# Design review of a nanobody against 2-phospho-L-lactate guanylyltransferase

The target was an Actinomycetes 2-phospho-L-lactate guanylyltransferase, possibly a single domain of it. Nothing was tested in the laboratory, so all structures and binding effects are computational predictions.

Target sequence: MQGTVYTFETDSREGVVLLDDGSPVPFDAAAFDAGGMRFLRPGQRVRMTLDPAGGRVVLVTLHTLPDPLR

Starting nanobody: QVQLQESGGGLVQAGGSLRLSCTTSGRTSSIKSMSWFRQAPGEEREFVGAIYVRFGVPYYADSVKGRFTISRDNAKNTFYLQMNSLKTEDTAVYYCAAQLEWYTGFRAEDIDYWGQGTQVTVSS

Modelled complex:
């Protein structure tokens, strides 16, 4: 799924992405770290991968980047 | 452990306003989101709205957008549901709820702690 970064806290490496319909989707440090970036800024376009149950984000990265190594 | 207690319910006429409070206690620093659900007799609990505590980002069900506002008072460990332009369809028991992890949604099965509920009755 894709969205736009709404906020990102550098200390905790957590944040919120807004989907195109305005729905907020939070992510934790593990999901951010899996994406291979140093930080995110509001307004950046990102893609997210959910766990198999669909309840949690497990990856967030820039929408043009390939999935990083597991 | 986290304890949640709702207050502020009551009887109000249609078109009126009411503010519910949810006071949190215990290990409140572990709370990631606070939400409000409601349940009318014979129905399942329905999501009303939520706030991601650290970020202050609110999210509302379509049925209440523009009428209800969630806010918090950091100094009092208290979250509020301001309900305006109330309709008879808003009659329900309202529950405060907390999640301790970042979930992508507000399904009742993903709620970690529930309050006891407070009755809101909207008369015509």
């Amino acid at each position: 799924m894709q969205g736009t970064v709404y906020t990102f806290e550098t200390d905790s490496r957590e944040g919120v992405v807004l989907l195109d319909d305005g729905s907020p989707v939070p992510f934790d440090a593990a999901a951010f770290d899996a994406g291979g970036m140093r930080f995110l800024r509001p307004g950046q376009r990102v893609r997210m991968t959910l766990d198999p149950a669909g309840g949690r984000v497990v990856l967030v990265t820039l929408h043009t980047l390939p999935d990083p190594l597991r | 452990q986290v304890q949640l207690q709702e207050s502020g319910g009551g009887l109000v006429q249609a078109g009126g306003s009411l503010r519910l409070s949810c006071t949190t206690s215990g290990r409140t620093s572990s709370i990631k989101s606070m939400s409000w659900f409601r349940q009318a007799p014979g129905e399942e609990r329905e999501f009303v709205g939520a706030i991601y505590v650290r970020f202050g980002v609110p999210y509302y069900a379509d049925s209440v957008k523009g009428r209800f506002t969630i806010s918090r008072d950091n100094a009092k460990n208290t979250f509020y549901l301001q309900m305006n332009s109330l309709k008879t369809e808003d009659t329900a028991v309202y529950y405060c709820a907390a999640q301790l992890e970042w979930y992508t949604g507000f399904r009742a099965e993903d709620i970690d702690y529930w309050g006891q509920g407070t009755q809101v009755t909207v008369s015509s």

Both chains are numbered sequentially, without an antibody numbering scheme.

## The starting interface

The nanobody lay across the target's strands and adjoining loops. In CDR2, Tyr52, Phe55, Val57 and Tyr59 covered a surface that included target Val16, Pro24 and Pro26. Binder Lys32, Arg54 and Trp102 converged on target Glu14, while CDR3 residues Glu101, Tyr103 and Thr104 met the loop carrying target Arg56. Each variant was built on and compared with the working design, the best one up to that point.

## Around target Glu14

The first mutation was phenylalanine 55 to tyrosine, at a ring that rested against target Thr7, Glu9, Glu14, Gly15 and Val16. Predicted binding was much weaker. The variant could not be placed reliably, but the site may have had little room for a hydroxyl.

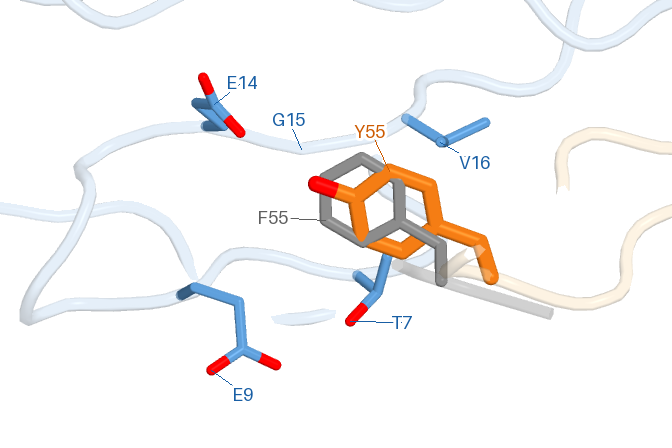
Phenylalanine 55 to tyrosine, with the old side chain gray, the new one orange, and target Thr7, Glu9, Glu14, Gly15 and Val16 blue. Only one of the repeated predictions is pictured each time, with dashes for its possible hydrogen bonds; a bond that most other predictions lack is treated as absent in the text.

Lysine 32 to glutamine changed the CDR1 residue that formed a salt bridge with target Glu14. Predicted affinity fell. No dependable complex emerged, though losing a positive charge beside the glutamate was a plausible cause.

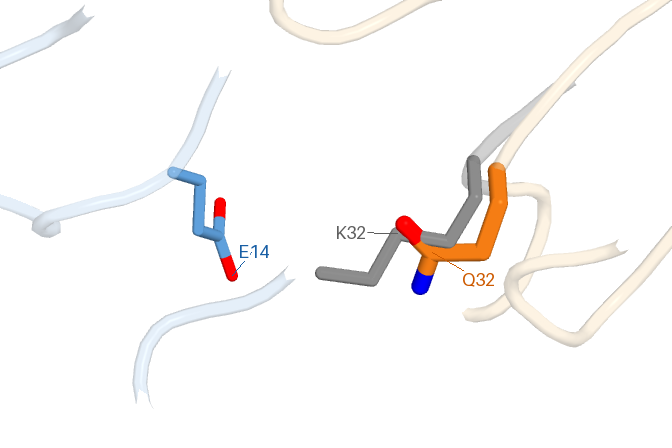
Lysine 32 to glutamine, beside target Glu14.

Phenylalanine 55 to leucine put a branched side chain on the patch around target Thr7 and Val16. This was inferior by the score. Its binding geometry was uncertain; leucine perhaps covered the strands less fully than a flat ring.

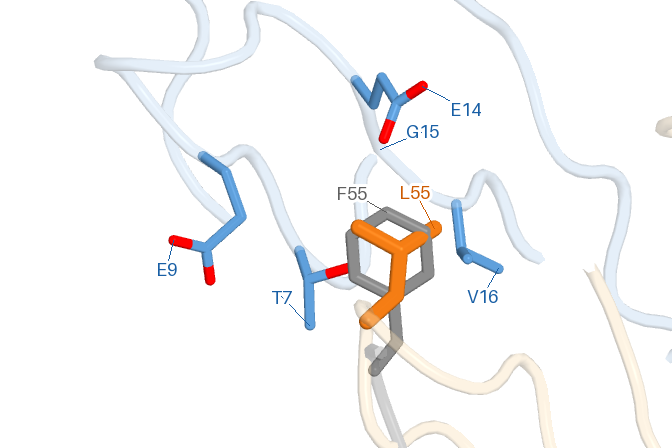
Phenylalanine 55 to leucine, with target Thr7, Glu9, Glu14, Gly15 and Val16.

Tryptophan 102 to glutamine replaced a ring that hydrogen-bonded to target Glu14 and lay against Glu14, Pro26 and Asp28. The mutation was predicted to be damaging. The new contacts were unresolved, but an amide probably could not replace the ring's broad surface.

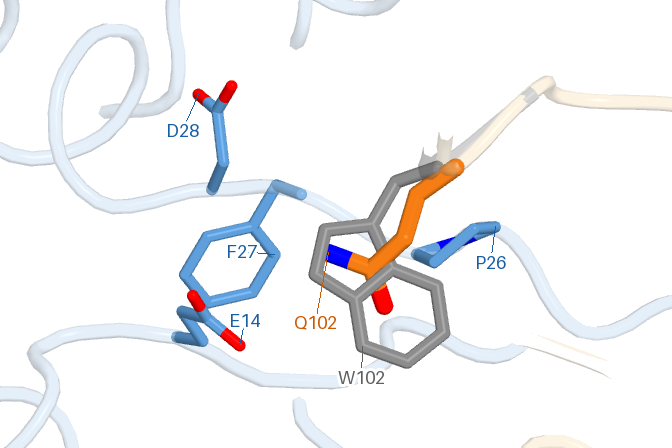
Tryptophan 102 to glutamine, with target Glu14, Pro26, Phe27 and Asp28.

## The proline patch and neighboring glutamates

Tyrosine 52 to leucine altered the side chain lying on target Pro24 and Pro26. Predicted affinity rose sharply, and this became the working design. Leu52 kept both prolines and also reached target Val16, suggesting that a branched shape fitted this nonpolar patch better. Binder Tyr59 gained a hydrogen bond to target Ser23, while Arg54 lost its packing against target Glu9 and Thr104 lost a hydrogen bond to target Gly55.

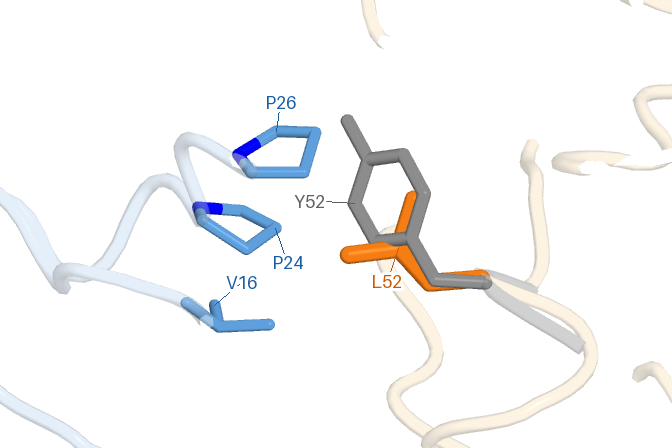
Tyrosine 52 to leucine, with target Val16, Pro24 and Pro26.

The next variant combined leucine 52 to phenylalanine, on that same patch, with arginine 54 to lysine, at the salt bridges to target Glu9 and Glu14. Predicted binding was weaker. Lys54 kept the bridges and hydrogen-bonded to target Ser12, whereas Phe52 touched only the prolines. Losing target Val16 was a possible cause, though this variant alone could not separate the mutations.

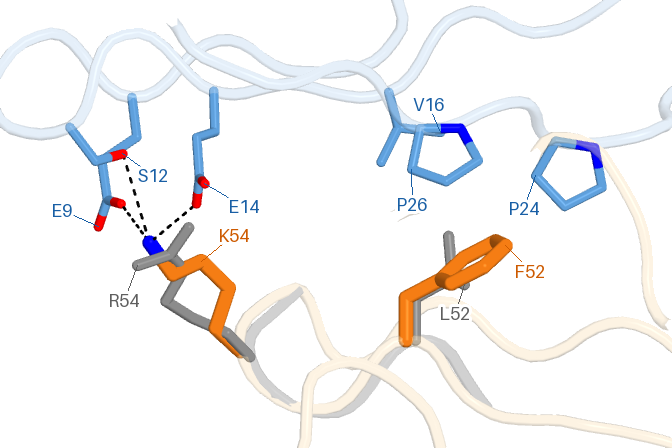
Leucine 52 to phenylalanine and arginine 54 to lysine, with target Glu9, Ser12, Glu14, Val16, Pro24 and Pro26.

Phenylalanine 55 to tyrosine was then tried alongside Leu52, with the original ring still spanning target Thr7, Glu9, Glu14, Gly15 and Val16. The variant was far inferior by the score. Tyr55 hydrogen-bonded to the target's Gly15 backbone but left both glutamates, and binder Lys32 and Trp102 lost their polar links to Glu14. Accommodating the hydroxyl apparently disturbed that network.

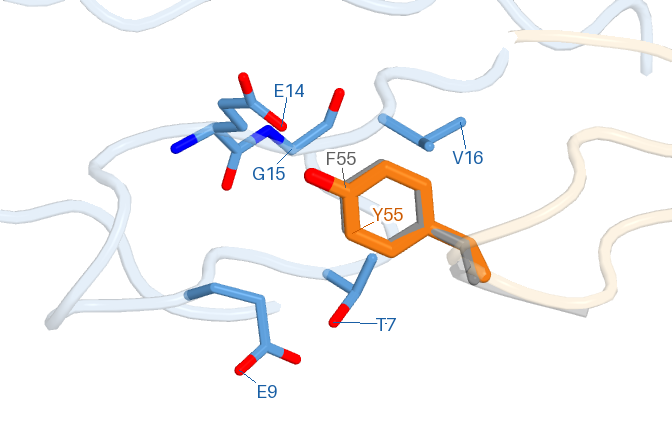
Phenylalanine 55 to tyrosine, near target Thr7, Glu9, Glu14, Gly15 and Val16.

Tryptophan 102 to aspartate exchanged the ring touching target Glu14, Pro26 and Asp28 for a short acid. Predicted affinity fell steeply. No trustworthy placement was found; lost surface and repulsion from the target's carboxylates probably both contributed.

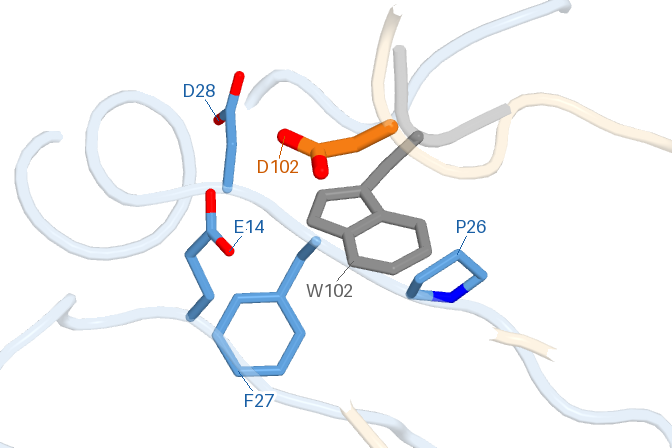
Tryptophan 102 to aspartate, overlaid on the earlier design's pose, with target Glu14, Pro26, Phe27 and Asp28.

Leucine 52 to tyrosine and arginine 54 to histidine together changed the contact with target Val16 and the prolines, and the bridges to target Glu9 and Glu14. The pair was predicted to be highly damaging. Tyr52 missed Val16, His54 only grazed target Glu9, Ser12 and Glu14, and binder Tyr59 lost its hydrogen bond. Histidine, being short and mostly neutral, probably added to the cost of restoring tyrosine.

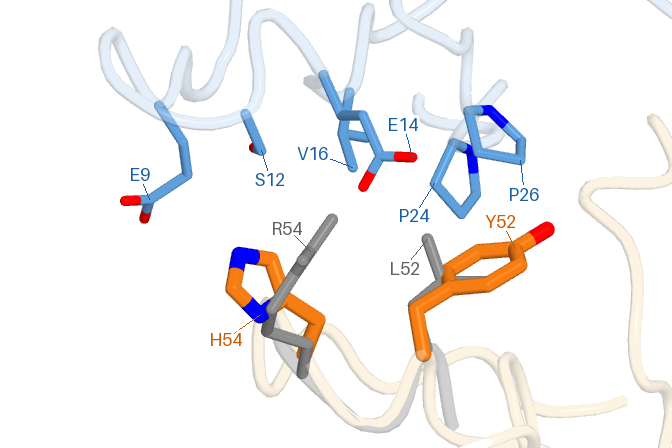
Leucine 52 to tyrosine and arginine 54 to histidine, with target Glu9, Ser12, Glu14, Val16, Pro24 and Pro26.

## Across the CDR2 footprint

Tyrosine 59 to tryptophan enlarged a ring that sat on target Ser23 and Pro24 and hydrogen-bonded to the serine. It was predicted to be tolerated, with no clear gain, and was not kept. Trp59 gave up the hydrogen bond but extended to target Gly22, perhaps an even trade.

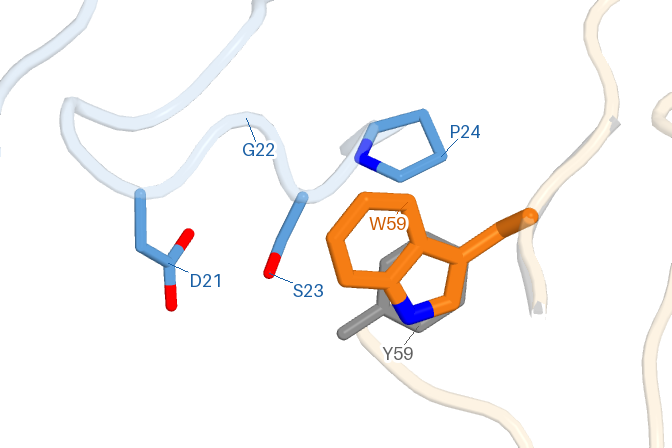
Tyrosine 59 to tryptophan, with target Asp21, Gly22, Ser23 and Pro24.

Arginine 54 to lysine was next made alone, at the bridges to target Glu9 and Glu14. Predicted binding was stronger, and Lys54 joined the working design. It preserved both bridges, settled against both glutamates and hydrogen-bonded to target Ser12, so its compact charged tip may have fitted better. This also implicated Phe52 in the earlier paired variant.

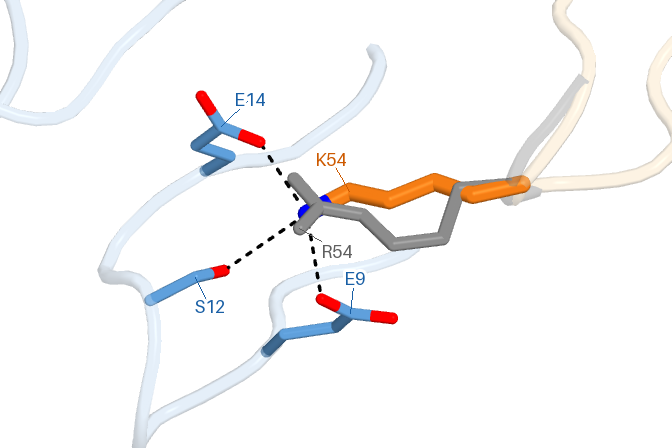
Arginine 54 to lysine, with target Glu9, Ser12 and Glu14.

Leucine 52 to tyrosine with phenylalanine 55 to leucine changed both side chains that touched target Val16. Predicted binding was far weaker. The complex was too uncertain to interpret, but each replacement had already compared poorly in a single-position comparison.

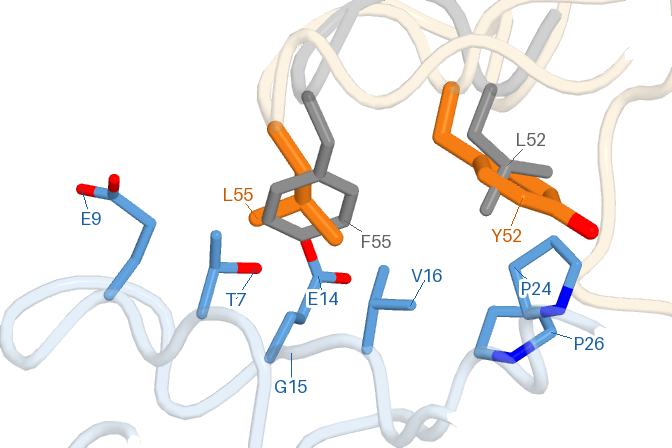
Leucine 52 to tyrosine and phenylalanine 55 to leucine, with target Thr7, Glu9, Glu14, Gly15, Val16, Pro24 and Pro26.

Phenylalanine 55 to aspartate, on the patch around target Gly15, came with glutamate 101 to aspartate, at a salt bridge to target Arg56. This variant was markedly inferior by the score. Asp101 held its bridge, but Asp55 made no lasting contact. The nanobody shifted, bringing its Phe47 onto target Ser23 and Pro24 and its Tyr59 onto target Tyr6. Binder Lys32 and Lys54 lost bridges to target Glu14 and Glu9, respectively, and Leu52 left target Val16. An acid beside those glutamates was the likelier cause, although it was not isolated.

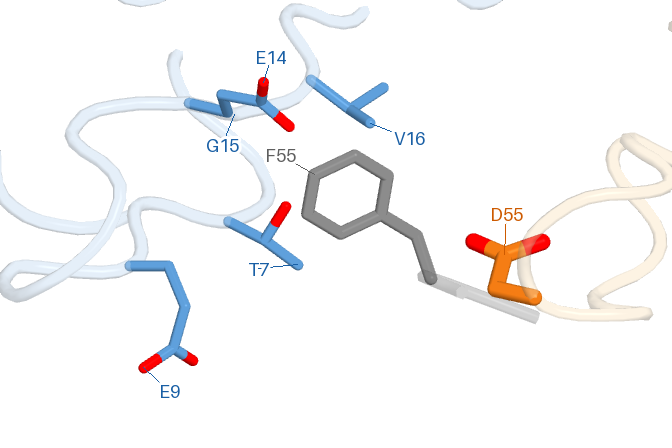
Phenylalanine 55 to aspartate, with target Thr7, Glu9, Glu14, Gly15 and Val16.

## CDR3, from target Arg56 to Pro26

Glutamate 101 to aspartate, at the Arg56 bridge, was then paired with arginine 107 to isoleucine, at a residue that only brushed target Ala53 and Gly55. Predicted affinity was essentially unchanged, and neither mutation was retained. Asp101 maintained the packing and the bridge, while Ile107 had no persistent partner, suggesting that position 107 was peripheral.

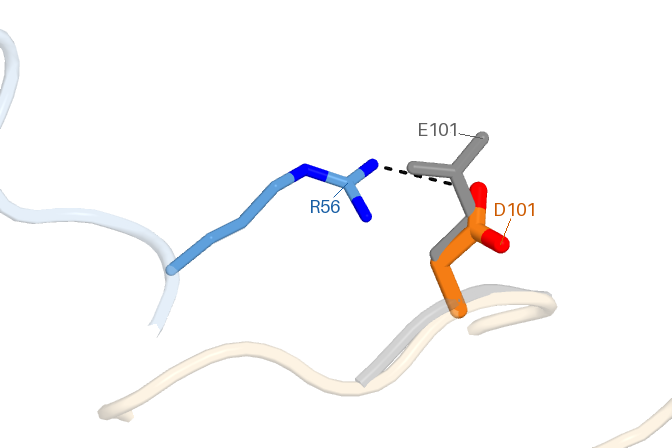
Glutamate 101 to aspartate, beside target Arg56.

Tyrosine 103 to threonine shortened a residue that, in the working design, leaned on target Arg56 and hydrogen-bonded to it. Predicted affinity fell. Thr103 merely skimmed target Pro26 and Gly55, probably lacking the reach for Arg56. Binder Phe106 picked up target Pro24, but Lys54, Phe55 and Trp102 each lost some contact with the target's glutamates.

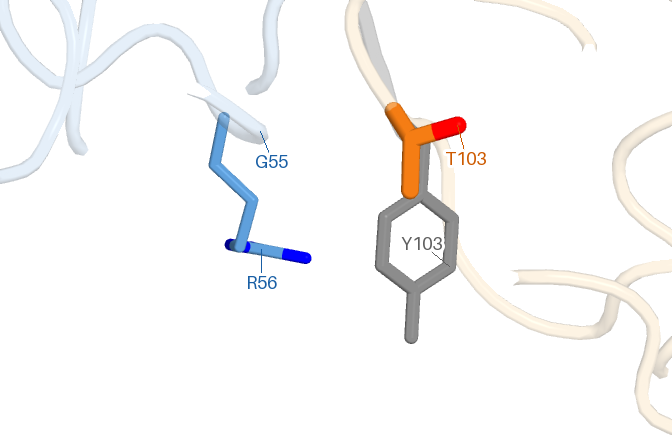
Tyrosine 103 to threonine, with target Gly55 and Arg56.

Tryptophan 102 to asparagine placed a small amide where the ring met target Glu14, Pro26 and Asp28. The result was inferior by the score. Asn102 retained only Pro26. Binder Lys32 lost its bridge and Phe55 left target Glu9, although Tyr59 gained target Gly22. A large ring here seemed to help organize the contacts around Glu14.

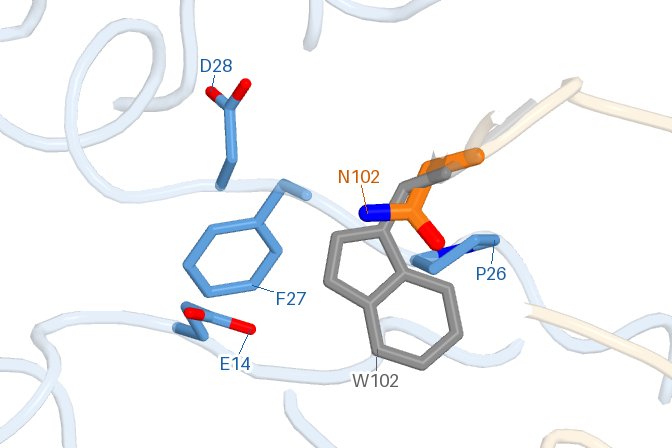
Tryptophan 102 to asparagine, with target Glu14, Pro26, Phe27 and Asp28.

Glutamate 101 to isoleucine and tryptophan 102 to tyrosine changed both the bridge to target Arg56 and the ring bonded to target Glu14. The combination was predicted to be advantageous and was carried forward. Ile101 lay against Arg56 without a charge pair. Tyr102 reproduced the tryptophan's contacts, including the hydrogen bond, and added target Phe27. Binder Lys54 and Phe55 lost packing against target Glu14 and Glu9, respectively. A better CDR3 fit may explain the gain, but neither mutation could be credited alone.

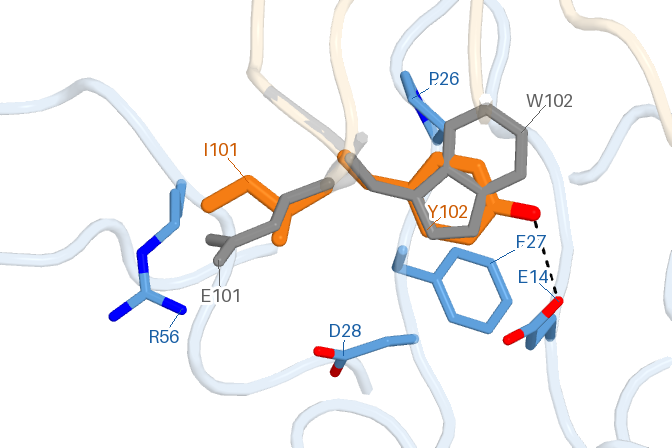
Glutamate 101 to isoleucine and tryptophan 102 to tyrosine, with target Glu14, Pro26, Phe27, Asp28 and Arg56.

## The whole interface

The best design overall carried Leu52, Lys54, Ile101 and Tyr102. It was far superior to the starting nanobody by the score, and its interface was modelled with confidence.

Final nanobody: QVQLQESGGGLVQAGGSLRLSCTTSGRTSSIKSMSWFRQAPGEEREFVGAILVKFGVPYYADSVKGRFTISRDNAKNTFYLQMNSLKTEDTAVYYCAAQLIYYTGFRAEDIDYWGQGTQVTVSS

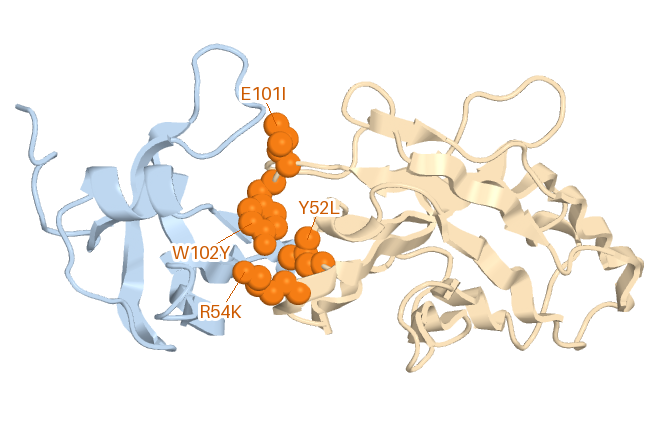
The final complex, with the target pale blue, the binder pale orange and the side chains that differ from the start as orange spheres.

On the target's strands, the predictions favored a branched leucine at binder position 52, over Val16 and Pro26, and an unsubstituted phenyl ring at 55. Around target Glu9 and Glu14, they favored positive charges at binder 32 and 54, with lysine preferred at 54, and an aromatic hydrogen-bond donor at 102. Target Arg56 was best served by tyrosine at 103, while a salt bridge from 101 appeared dispensable, at least alongside Tyr102. Position 59 accepted either tyrosine or tryptophan. Binder Val57, against target Tyr6 and Pro24, and Thr104, bonded to the backbone of target Gly54 and Gly55, also contributed contacts but were never varied.

The predictions argued against aromatic rings at binder 52, against tyrosine, leucine or aspartate at 55, and against small polar residues at 102 or 103. More broadly, they disfavored removing positive charge or adding negative charge near the target's glutamates.